# Varying a minibinder against an Orenia anti-sigma regulatory factor

The target is an anti-sigma regulatory factor (Ser/Thr protein kinase) from Orenia.

Target sequence: MTSLKLPATMKNLDSMISYVLDKAKKFNLCDKKLLYKLRLVCEEVLVNIINYAYQDLNEVGYVEIACDIDTKDKKITLKFIDEGIAFNMLDYEDPDLTLPLSERKAGGLGIYIIKTIMDKIEYHREDGKNTLILIKSIANFIE

Starting minibinder: DDDDAGLTEEERRRKAPEVLPFVLSFLEPFLAIPDGGDDDDEETAALMRDENPERFFAGRRLLRRLQQ

The two are predicted to dock like this:
Amino acid sequence: MTSLKLPATMKNLDSMISYVLDKAKKFNLCDKKLLYKLRLVCEEVLVNIINYAYQDLNEVGYVEIACDIDTKDKKITLKFIDEGIAFNMLDYEDPDLTLPLSERKAGGLGIYIIKTIMDKIEYHREDGKNTLILIKSIANFIE
Amino acid sequence: DDDDAGLTEEERRRKAPEVLPFVLSFLEPFLAIPDGGDDDDEETAALMRDENPERFFAGRRLLRRLQQ
């Protein structure tokens, strides 16, 4: 599985997102709505890693991204690896969407977005690494 | 070098009341769009016009900065 590893900085955010989107396009996943959903998921995951994974560490932090497109099983798999502090996004609660739009907080939107777009979410913490695995069916976009 | 990098604190404060409502108003209908489908209805097509998604992503990035 090929991957991209870059310093976890906002300067590198667009390059990391483009890595995923370009790979999807290479497999003819060119639906505009799908690409924006994938971009949105990537932004939410990566910005969390950039902002929080390394905040208490005195070293250069990296994030590794893998994107696997399986046309036989009709799935896209995104894998994000960092060596920051332990963080499992699945422990967070969804935002309260019953509030009027003007009263809703932006906090918790990232996890809600990821859970709404992706079909399966796995988190692992091993050997000082966080690994987040996100799986989405692409059956509706391919034959 | 992006839009957020050029904003003064006064400009951020002025934009803050409009950013969250716009971000949420785009997000909810966008997440409701079903996967696949051959044609978009009029509401989906209007939502996805070229400028709206880019405005959403810029607004979402600005919103994160305002929360720091």
């Amino acid at each position: 599985m090929t991957s991209l590893k870059l310093p976890a900085t906002m300067k590198n955010l667009d390059s990391m997102i483009s890595y995923v989107l370009d790979k999807a396009k290479k497999f003819n996943l060119c639906d505009k709505k799908l690409l924006y959903k994938l971009r949105l998921v990537c932004e939410e995951v990566l910005v969390n890693i950039i902002n929080y994974a390394y905040q208490d560490l005195n070293e250069v932090g990296y994030v590794e991204i893998a994107c696997d497109i399986d046309t036989k099983d009709k799935k896209i798999t995104l894998k994000f690896i960092d060596e920051g502090i332990a963080f499992n996004m699945l422990d967070y609660e969804d935002p309260d969407l019953t509030l009027p739009l003007s009263e809703r907080k932006a906090g918790g939107l990232g996890i809600y977005i990821i859970k709404t777009i992706m079909d399966k979410i796995e988190y692992h913490r091993e050997d000082g690494k966080n690994t987040l695995i996100l799986i989405k069916s692409i059956a509706n976009f391919i034959e | 070098d992006d839009d957020d990098a050029g904003l003064t604190e006064e400009e951020r404060r002025r934009k803050a009341p409009e950013v969250l409502p716009f971000v949420l108003s785009f997000l909810e209908p966008f997440l409701a769009i079903p996967d696949g489908g051959d044609d978009d209805d009029e509401e989906t097509a209007a939502l996805m016009r070229d400028e709206n998604p880019e405005r959403f992503f810029a607004g979402r990035r600005l919103l994160r900065r305002l929360q720091q």

All structures and binding outcomes here are computed, and none has been measured.

## L20M + F56Q

What happens when the binder's Leu20 becomes methionine and Phe56 becomes glutamine?

The predicted loss is large, and no reliable complex emerges. Leu20 only grazes target Arg104, whereas Phe56 rests against target Leu40. Putting a polar amide on that hydrophobic patch is the likelier cause, though the changes are not separated.

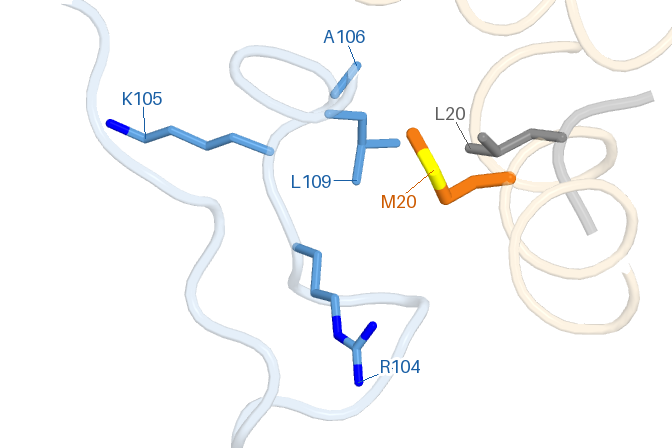
L20M near target Arg104, Lys105, Ala106 and Leu109, with the old side chain gray, the new one orange and target residues blue. The close-ups each come from a single predicted structure, whose polar contacts are dashed; the discussion ignores those that don't recur across predictions.

## D35Y + F56M

How do tyrosine at binder loop position 35 and methionine at 56 fare?

They are predicted to diminish binding. Met56 still meets target Leu40, but Tyr35 merely leans on target Lys136, where Asp35 forms salt bridges with both Lys37 and Lys136. Removing the negative charge between these lysines plausibly contributes.

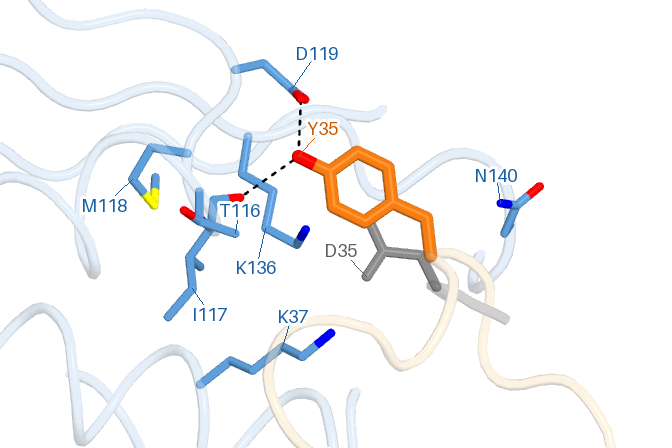
D35Y with target Lys37, Ile117, Lys136 and Asn140.

## E28R + R61F

What follows from arginine at 28 in the binder's first helix and phenylalanine at 61 in its third?

The variant ranks far worse, with no dependable placement on the target. Glu28 has no steady contact to lose here, but Arg61 pairs with target Asp14 and Glu43. Phenylalanine cannot complement those acids, which may outweigh removing a positive charge near target Arg39.

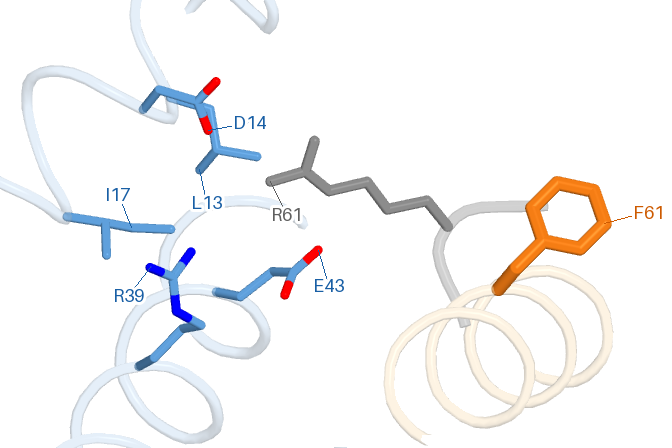
R61F with target Asp14, Arg39 and Glu43.

## E28L + F30L

What do leucines at 28 and 30 do in the binder's first helix?

They are expected to reduce affinity. Phe30 spans target Tyr36, Lys37 and Leu40, while the smaller Leu30 reaches only Lys37. Leu28 just brushes target Leu97, probably too little compensation, and binder Glu54 loses its hydrogen bond to target Tyr36.

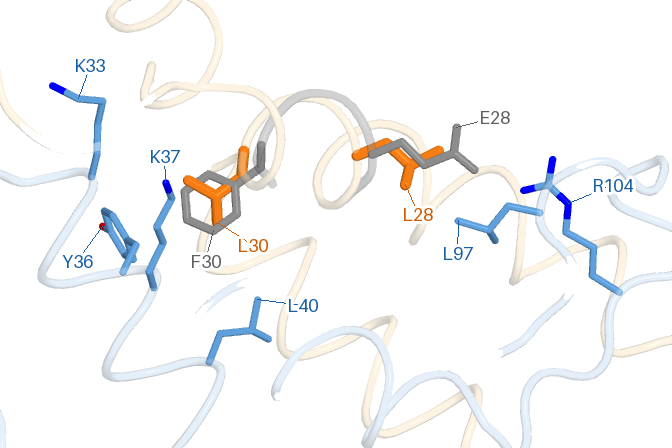
F30L and E28L with target Tyr36, Lys37, Leu40, Leu97 and Arg104.

## L27F + F57K

How does the binder respond to phenylalanine at 27 and lysine at 57?

It underperforms badly in silico and finds no convincing pose. Leu27 sits against target Ile113, and Phe57 lies across target Tyr36, Arg39, Leu40 and Glu43. A ring might crowd the first site, while lysine would bring charge beside Leu40 and Arg39 at the second.

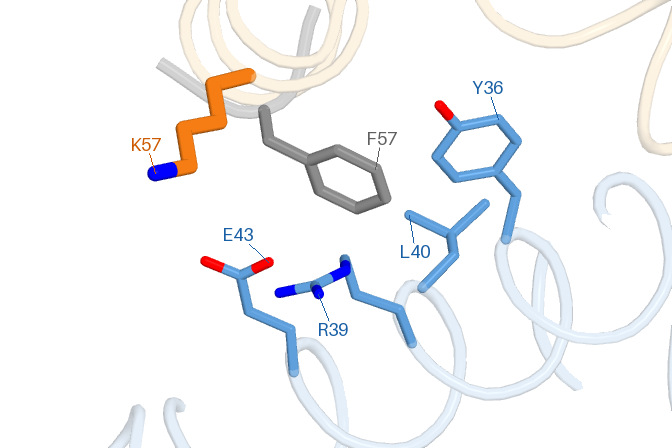
F57K with target Tyr36, Arg39, Leu40 and Glu43.

## D35E + F57Y

What comes of lengthening binder Asp35 to glutamate and adding a hydroxyl to Phe57?

The result is a predicted loss. Glu35 keeps the salt bridges to target Lys37 and Lys136. Tyr57 hydrogen bonds to the backbone of target Tyr36 but no longer lies against Glu43. The ring may sit less well, though such similar contacts explain little.

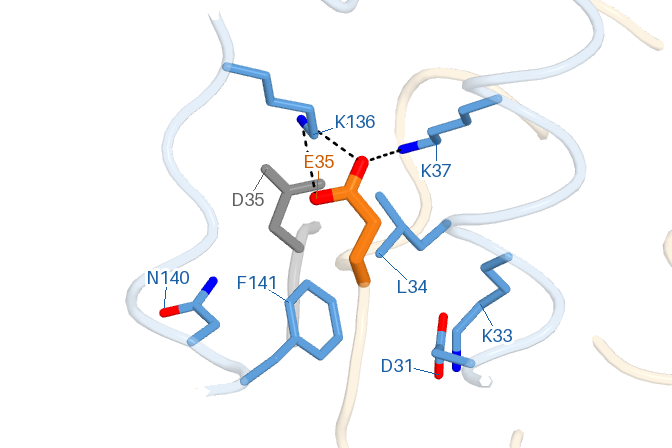
D35E with target Leu34, Lys37, Lys136 and Phe141.

## G36A + G37A

What if two neighboring glycines in the binder's loop become alanines?

This variant is predicted to boost binding and becomes the current lead. Ala36, like the glycine before it, only skims target Asn140. Position 37, previously without a steady contact, now makes a backbone hydrogen bond to target Lys33, as does binder Asp35. Alanine restricts backbone motion, so the pair may steady the loop.

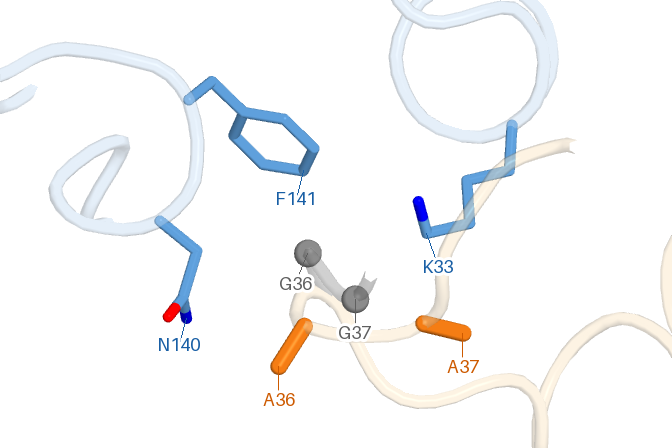
G37A and G36A with target Lys33, Asn140 and Phe141.

## F30Y + R60K

How do tyrosine at binder position 30 and lysine at 60 compare with the current lead?

They rank much worse. Tyr30 hydrogen bonds to the backbone of target Lys33 and Lys37 but gives up Phe30's contact with Leu40. Lys60 retains the salt bridge to target Glu44 while shifting from Leu109 to Leu40. Polar bonds may be poor substitutes for the original hydrophobic fit.

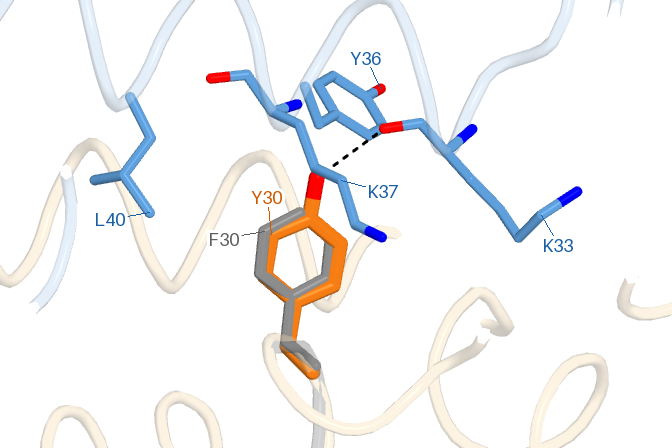
F30Y with target Lys33, Tyr36, Lys37 and Leu40.

## L31D + E54Q

What is the effect of turning binder Leu31 into aspartate and Glu54 into glutamine?

Affinity is expected to fall sharply, and the complex cannot be modelled with confidence. Leu31 nestles against target Tyr112, Thr116 and Ile117, a largely nonpolar surface ill suited to a carboxylate. Glutamine also removes the charge with which Glu54 pairs with target Arg39.

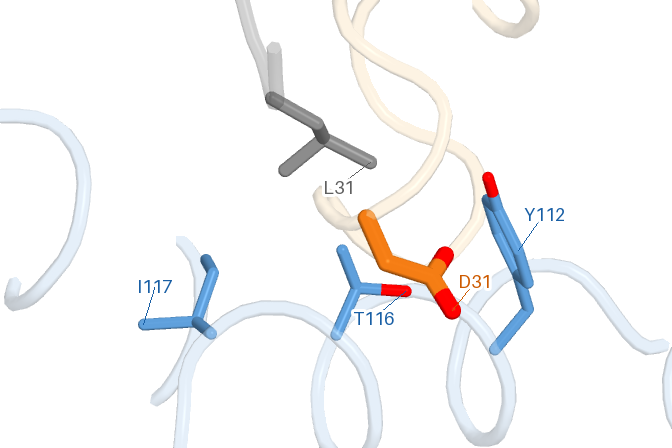
L31D, laid onto the earlier design's pose, with target Tyr112, Thr116 and Ile117.

## P34Q + R61N

Where do glutamine at binder loop position 34 and asparagine at 61 leave the design?

They bring a large predicted loss and an uncertain pose. Pro34 hardly meets target Lys33, though it may shape the loop. Asparagine is short and neutral, so like phenylalanine it cannot reproduce Arg61's salt bridges to target Asp14 and Glu43.

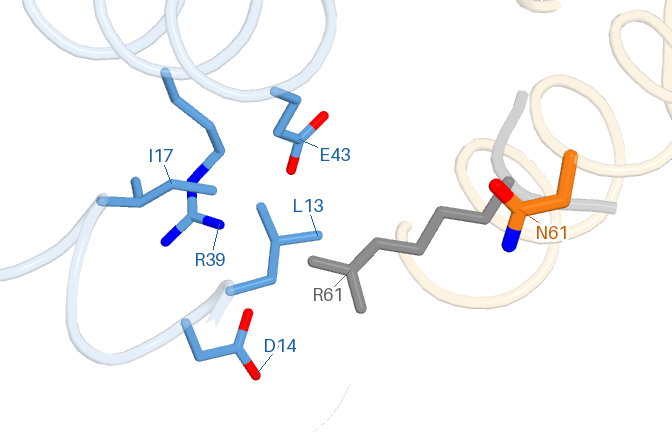
R61N with target Asp14, Arg39 and Glu43.

## P21Q + L63A

What about glutamine at 21 in the binder's first helix and alanine at 63 in its third?

The variant underperforms in silico. Pro21 grazes target Leu101 and Leu63 grazes target Ala106, and neither replacement holds a steady contact. These faint contacts hardly explain the result, so the binder's own packing may be involved.

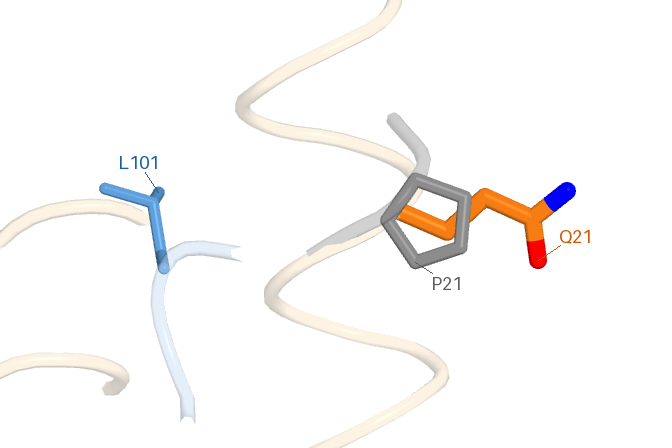
P21Q beside target Leu101.

## T44I + P53V

How does the binder do with isoleucine at 44 in its second helix and valine at 53 in its third?

It outperforms the current lead in silico, and both changes are carried forward. Position 44 stays clear of the target, and Val53 meets target Tyr36 as proline does. Elsewhere, binder Asp39 gains a salt bridge to target Lys33 and binder Asp50 a hydrogen bond to target Tyr36, while binder Phe57 moves from Tyr36 toward Glu43. The benefit may be an indirect resettling of the binder.

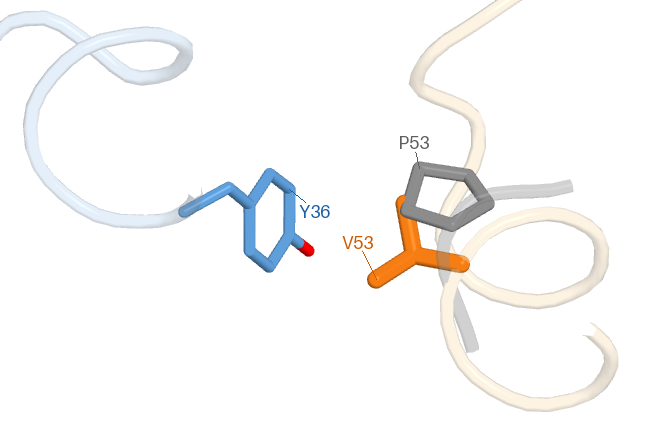
P53V beside target Tyr36.

## A37D + F56M

What results from aspartate at binder loop position 37 with methionine at 56?

The pair is expected to reduce affinity. Despite its complementary charge, Asp37 scarcely reaches target Lys33, and the backbone hydrogen bonds to it from binder positions 35 and 37 disappear. Met56 only brushes target Leu40, so both loop and helix seem less well seated.

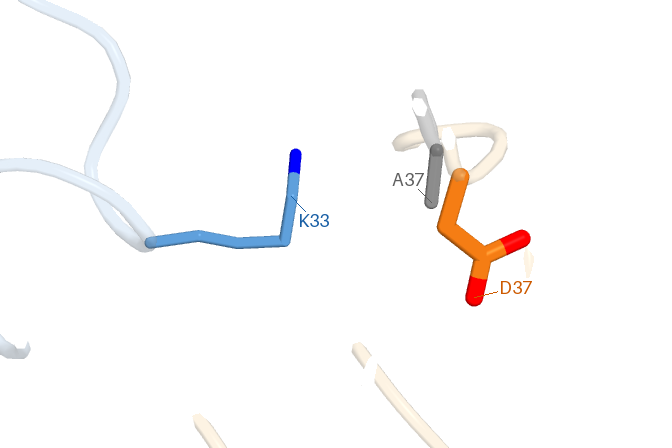
A37D beside target Lys33.

## D35W + F57V

What happens with tryptophan at binder position 35 and valine at 57?

The variant ranks worse. Trp35 spreads over target Leu34, Lys37, Ile117, Lys136 and Phe141 but forfeits Asp35's salt bridges. Val57 is too short to do more than skim target Arg39, Leu40 and Glu43. The broader loop contact apparently does not repay these losses.

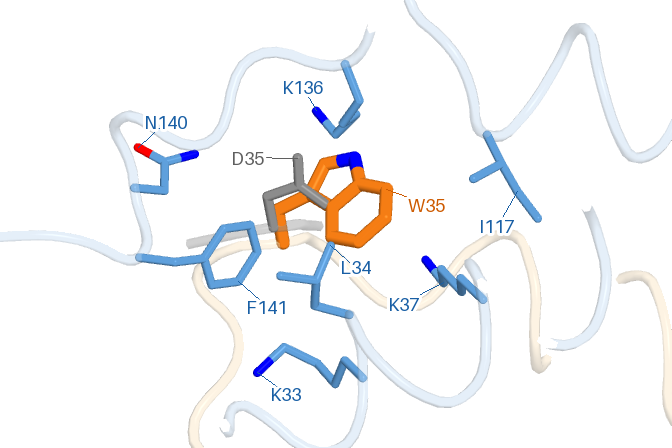
D35W with target Leu34, Lys37, Ile117, Lys136 and Phe141.

## P17A + R60M

How do alanine at 17 in the binder's first helix and methionine at 60 in its third perform?

They yield a predicted gain, and the variant becomes the current lead. Met60 gives up Arg60's salt bridge to target Glu44 but stays against Leu109, and binder Gln68 gains a hydrogen bond to target Asn51. An uncharged chain may suit this leucine-lined spot. Position 17 has no steady target contact either way, but alanine could regularize its helix, so the credit cannot be assigned.

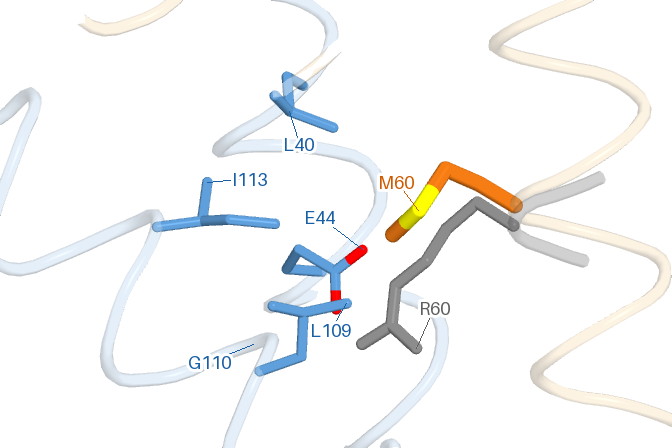
R60M with target Leu40, Glu44, Leu109 and Ile113.

## E9P + L20Q

What do proline at 9 and glutamine at 20 do in the binder's first helix?

Predicted binding is essentially unchanged, and the current lead stays. Position 9 remains away from the target. Leu20 now lies along target Arg104, Lys105 and Ala106, whereas Gln20 only grazes Arg104. That packing seems dispensable, which adds to the suspicion on F56Q in L20M + F56Q.

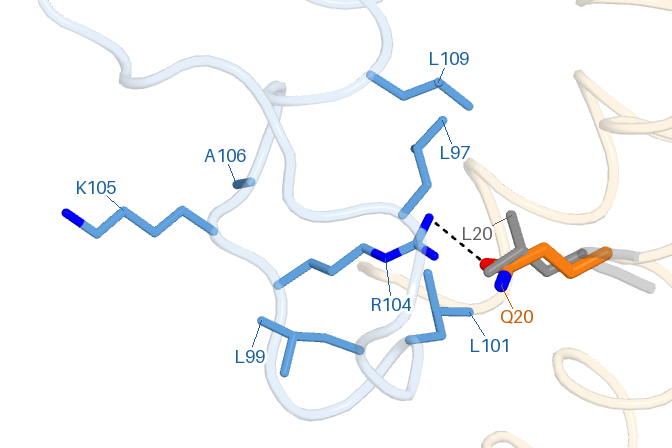
L20Q with target Leu101, Arg104, Lys105 and Ala106.

## A36V + F57Q

How do valine at binder loop position 36 and glutamine at 57 turn out?

They are predicted to diminish binding. Val36 makes fuller contact with target Asn140, but Gln57 trades the ring's packing on target Arg39, Leu40 and Glu43 for a hydrogen bond to Tyr36. Binder Arg61 also loses its salt bridge to target Asp14, suggesting that the disturbance spreads along the helix.

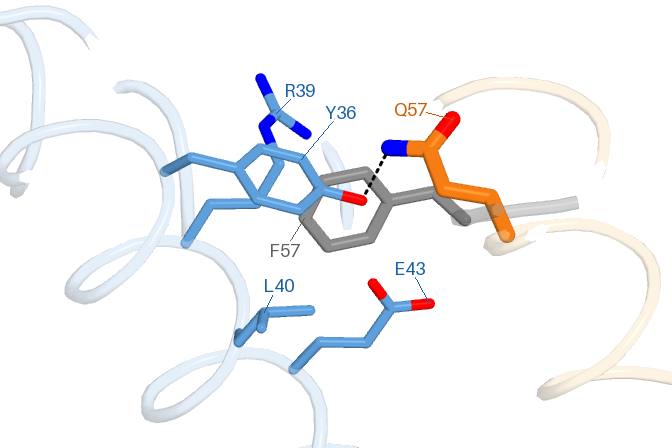
F57Q with target Tyr36, Arg39, Leu40 and Glu43.

## E28R + F57Y

What follows when arginine at binder position 28 is combined with tyrosine at 57?

The combination underperforms in silico. In the current lead, Glu28 forms a salt bridge with target Arg104. Arg28 puts a like charge there instead, although it hydrogen bonds to the backbone of target Leu97. Tyr57 again bonds to target Tyr36's backbone and loses contact with Glu43. Either change could be costly.

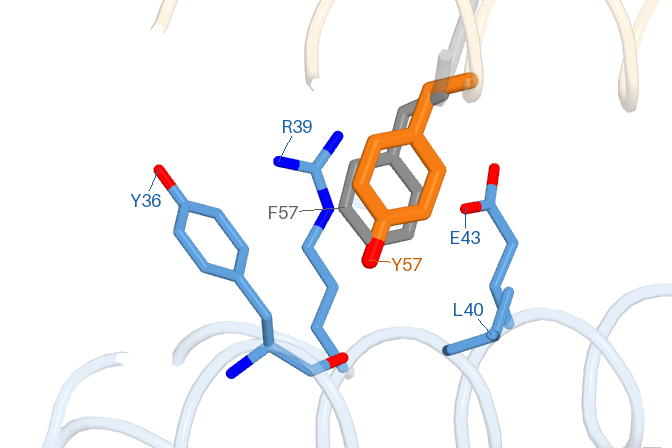
F57Y with target Tyr36, Arg39, Leu40 and Glu43.

## D35S + F56Y

What is the outcome of serine at binder position 35 and tyrosine at 56?

The predicted loss is large, with no trustworthy pose. Serine lacks the charge that ties Asp35 to target Lys37 and Lys136, and tyrosine adds a hydroxyl where Phe56 meets hydrophobic target Leu40. Both plausibly contribute.

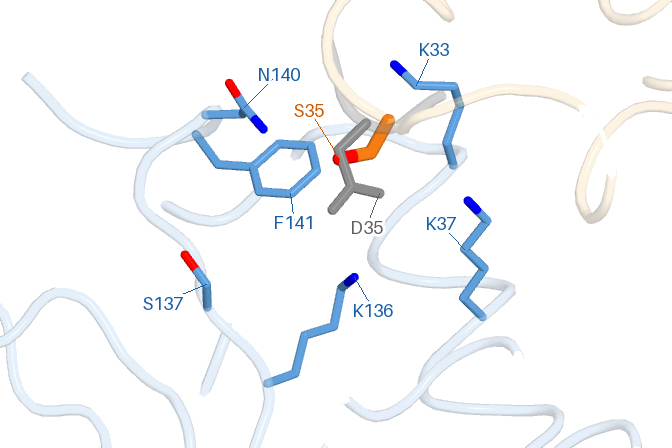
D35S, laid onto the earlier design's pose, with target Lys37, Lys136, Asn140 and Phe141.

## The overall best design

The best design carries P17A + G36A + G37A + T44I + P53V + R60M. It ranks far better than the start and has a confidently predicted interface.

Final sequence: DDDDAGLTEEERRRKAAEVLPFVLSFLEPFLAIPDAADDDDEEIAALMRDENVERFFAGMRLLRRLQQ

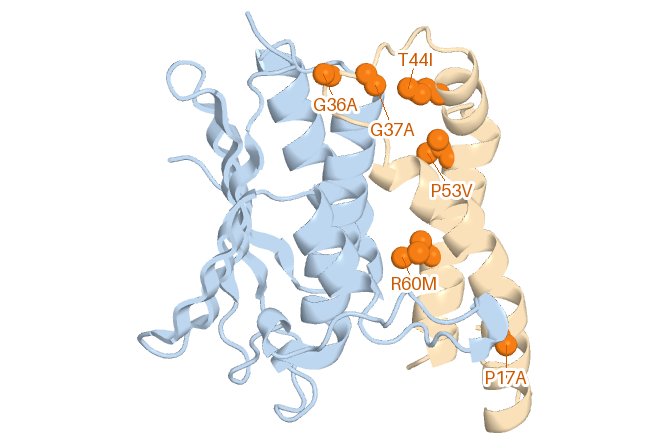
The whole final complex, with the target pale blue, the binder pale orange and side chains that differ from the start as orange spheres.

## What this target wants from a binder

Every variant pairs changes, so preferences at single positions are inferences. The predictions favor a hydrophobic center: binder Phe30, Phe56 and Phe57 around target Leu40, with binder Leu27 and Leu31 on the surface formed by target Leu109, Tyr112, Ile113, Thr116 and Ile117. Uncharged Met60 also suits this center.

Around it, they favor matched charges: binder Asp35 between target Lys37 and Lys136, and binder Arg61 by target Asp14 and Glu43. Binder Glu28, Glu54 and Arg64 add modelled salt bridges to target Arg104, Arg39 and the Glu43/Glu44 pair, respectively. Alanines at binder positions 36 and 37 are preferred to glycines, as are Ala17, Ile44 and Val53 in their tested pairs, perhaps for shaping the binder.

The predictions argue against shrinking the central phenylalanines or making them polar, even as tyrosine. They also disfavor charge at binder position 31 and removing it from 35 or 61. A new hydrogen bond does not appear to make up for lost hydrophobic packing.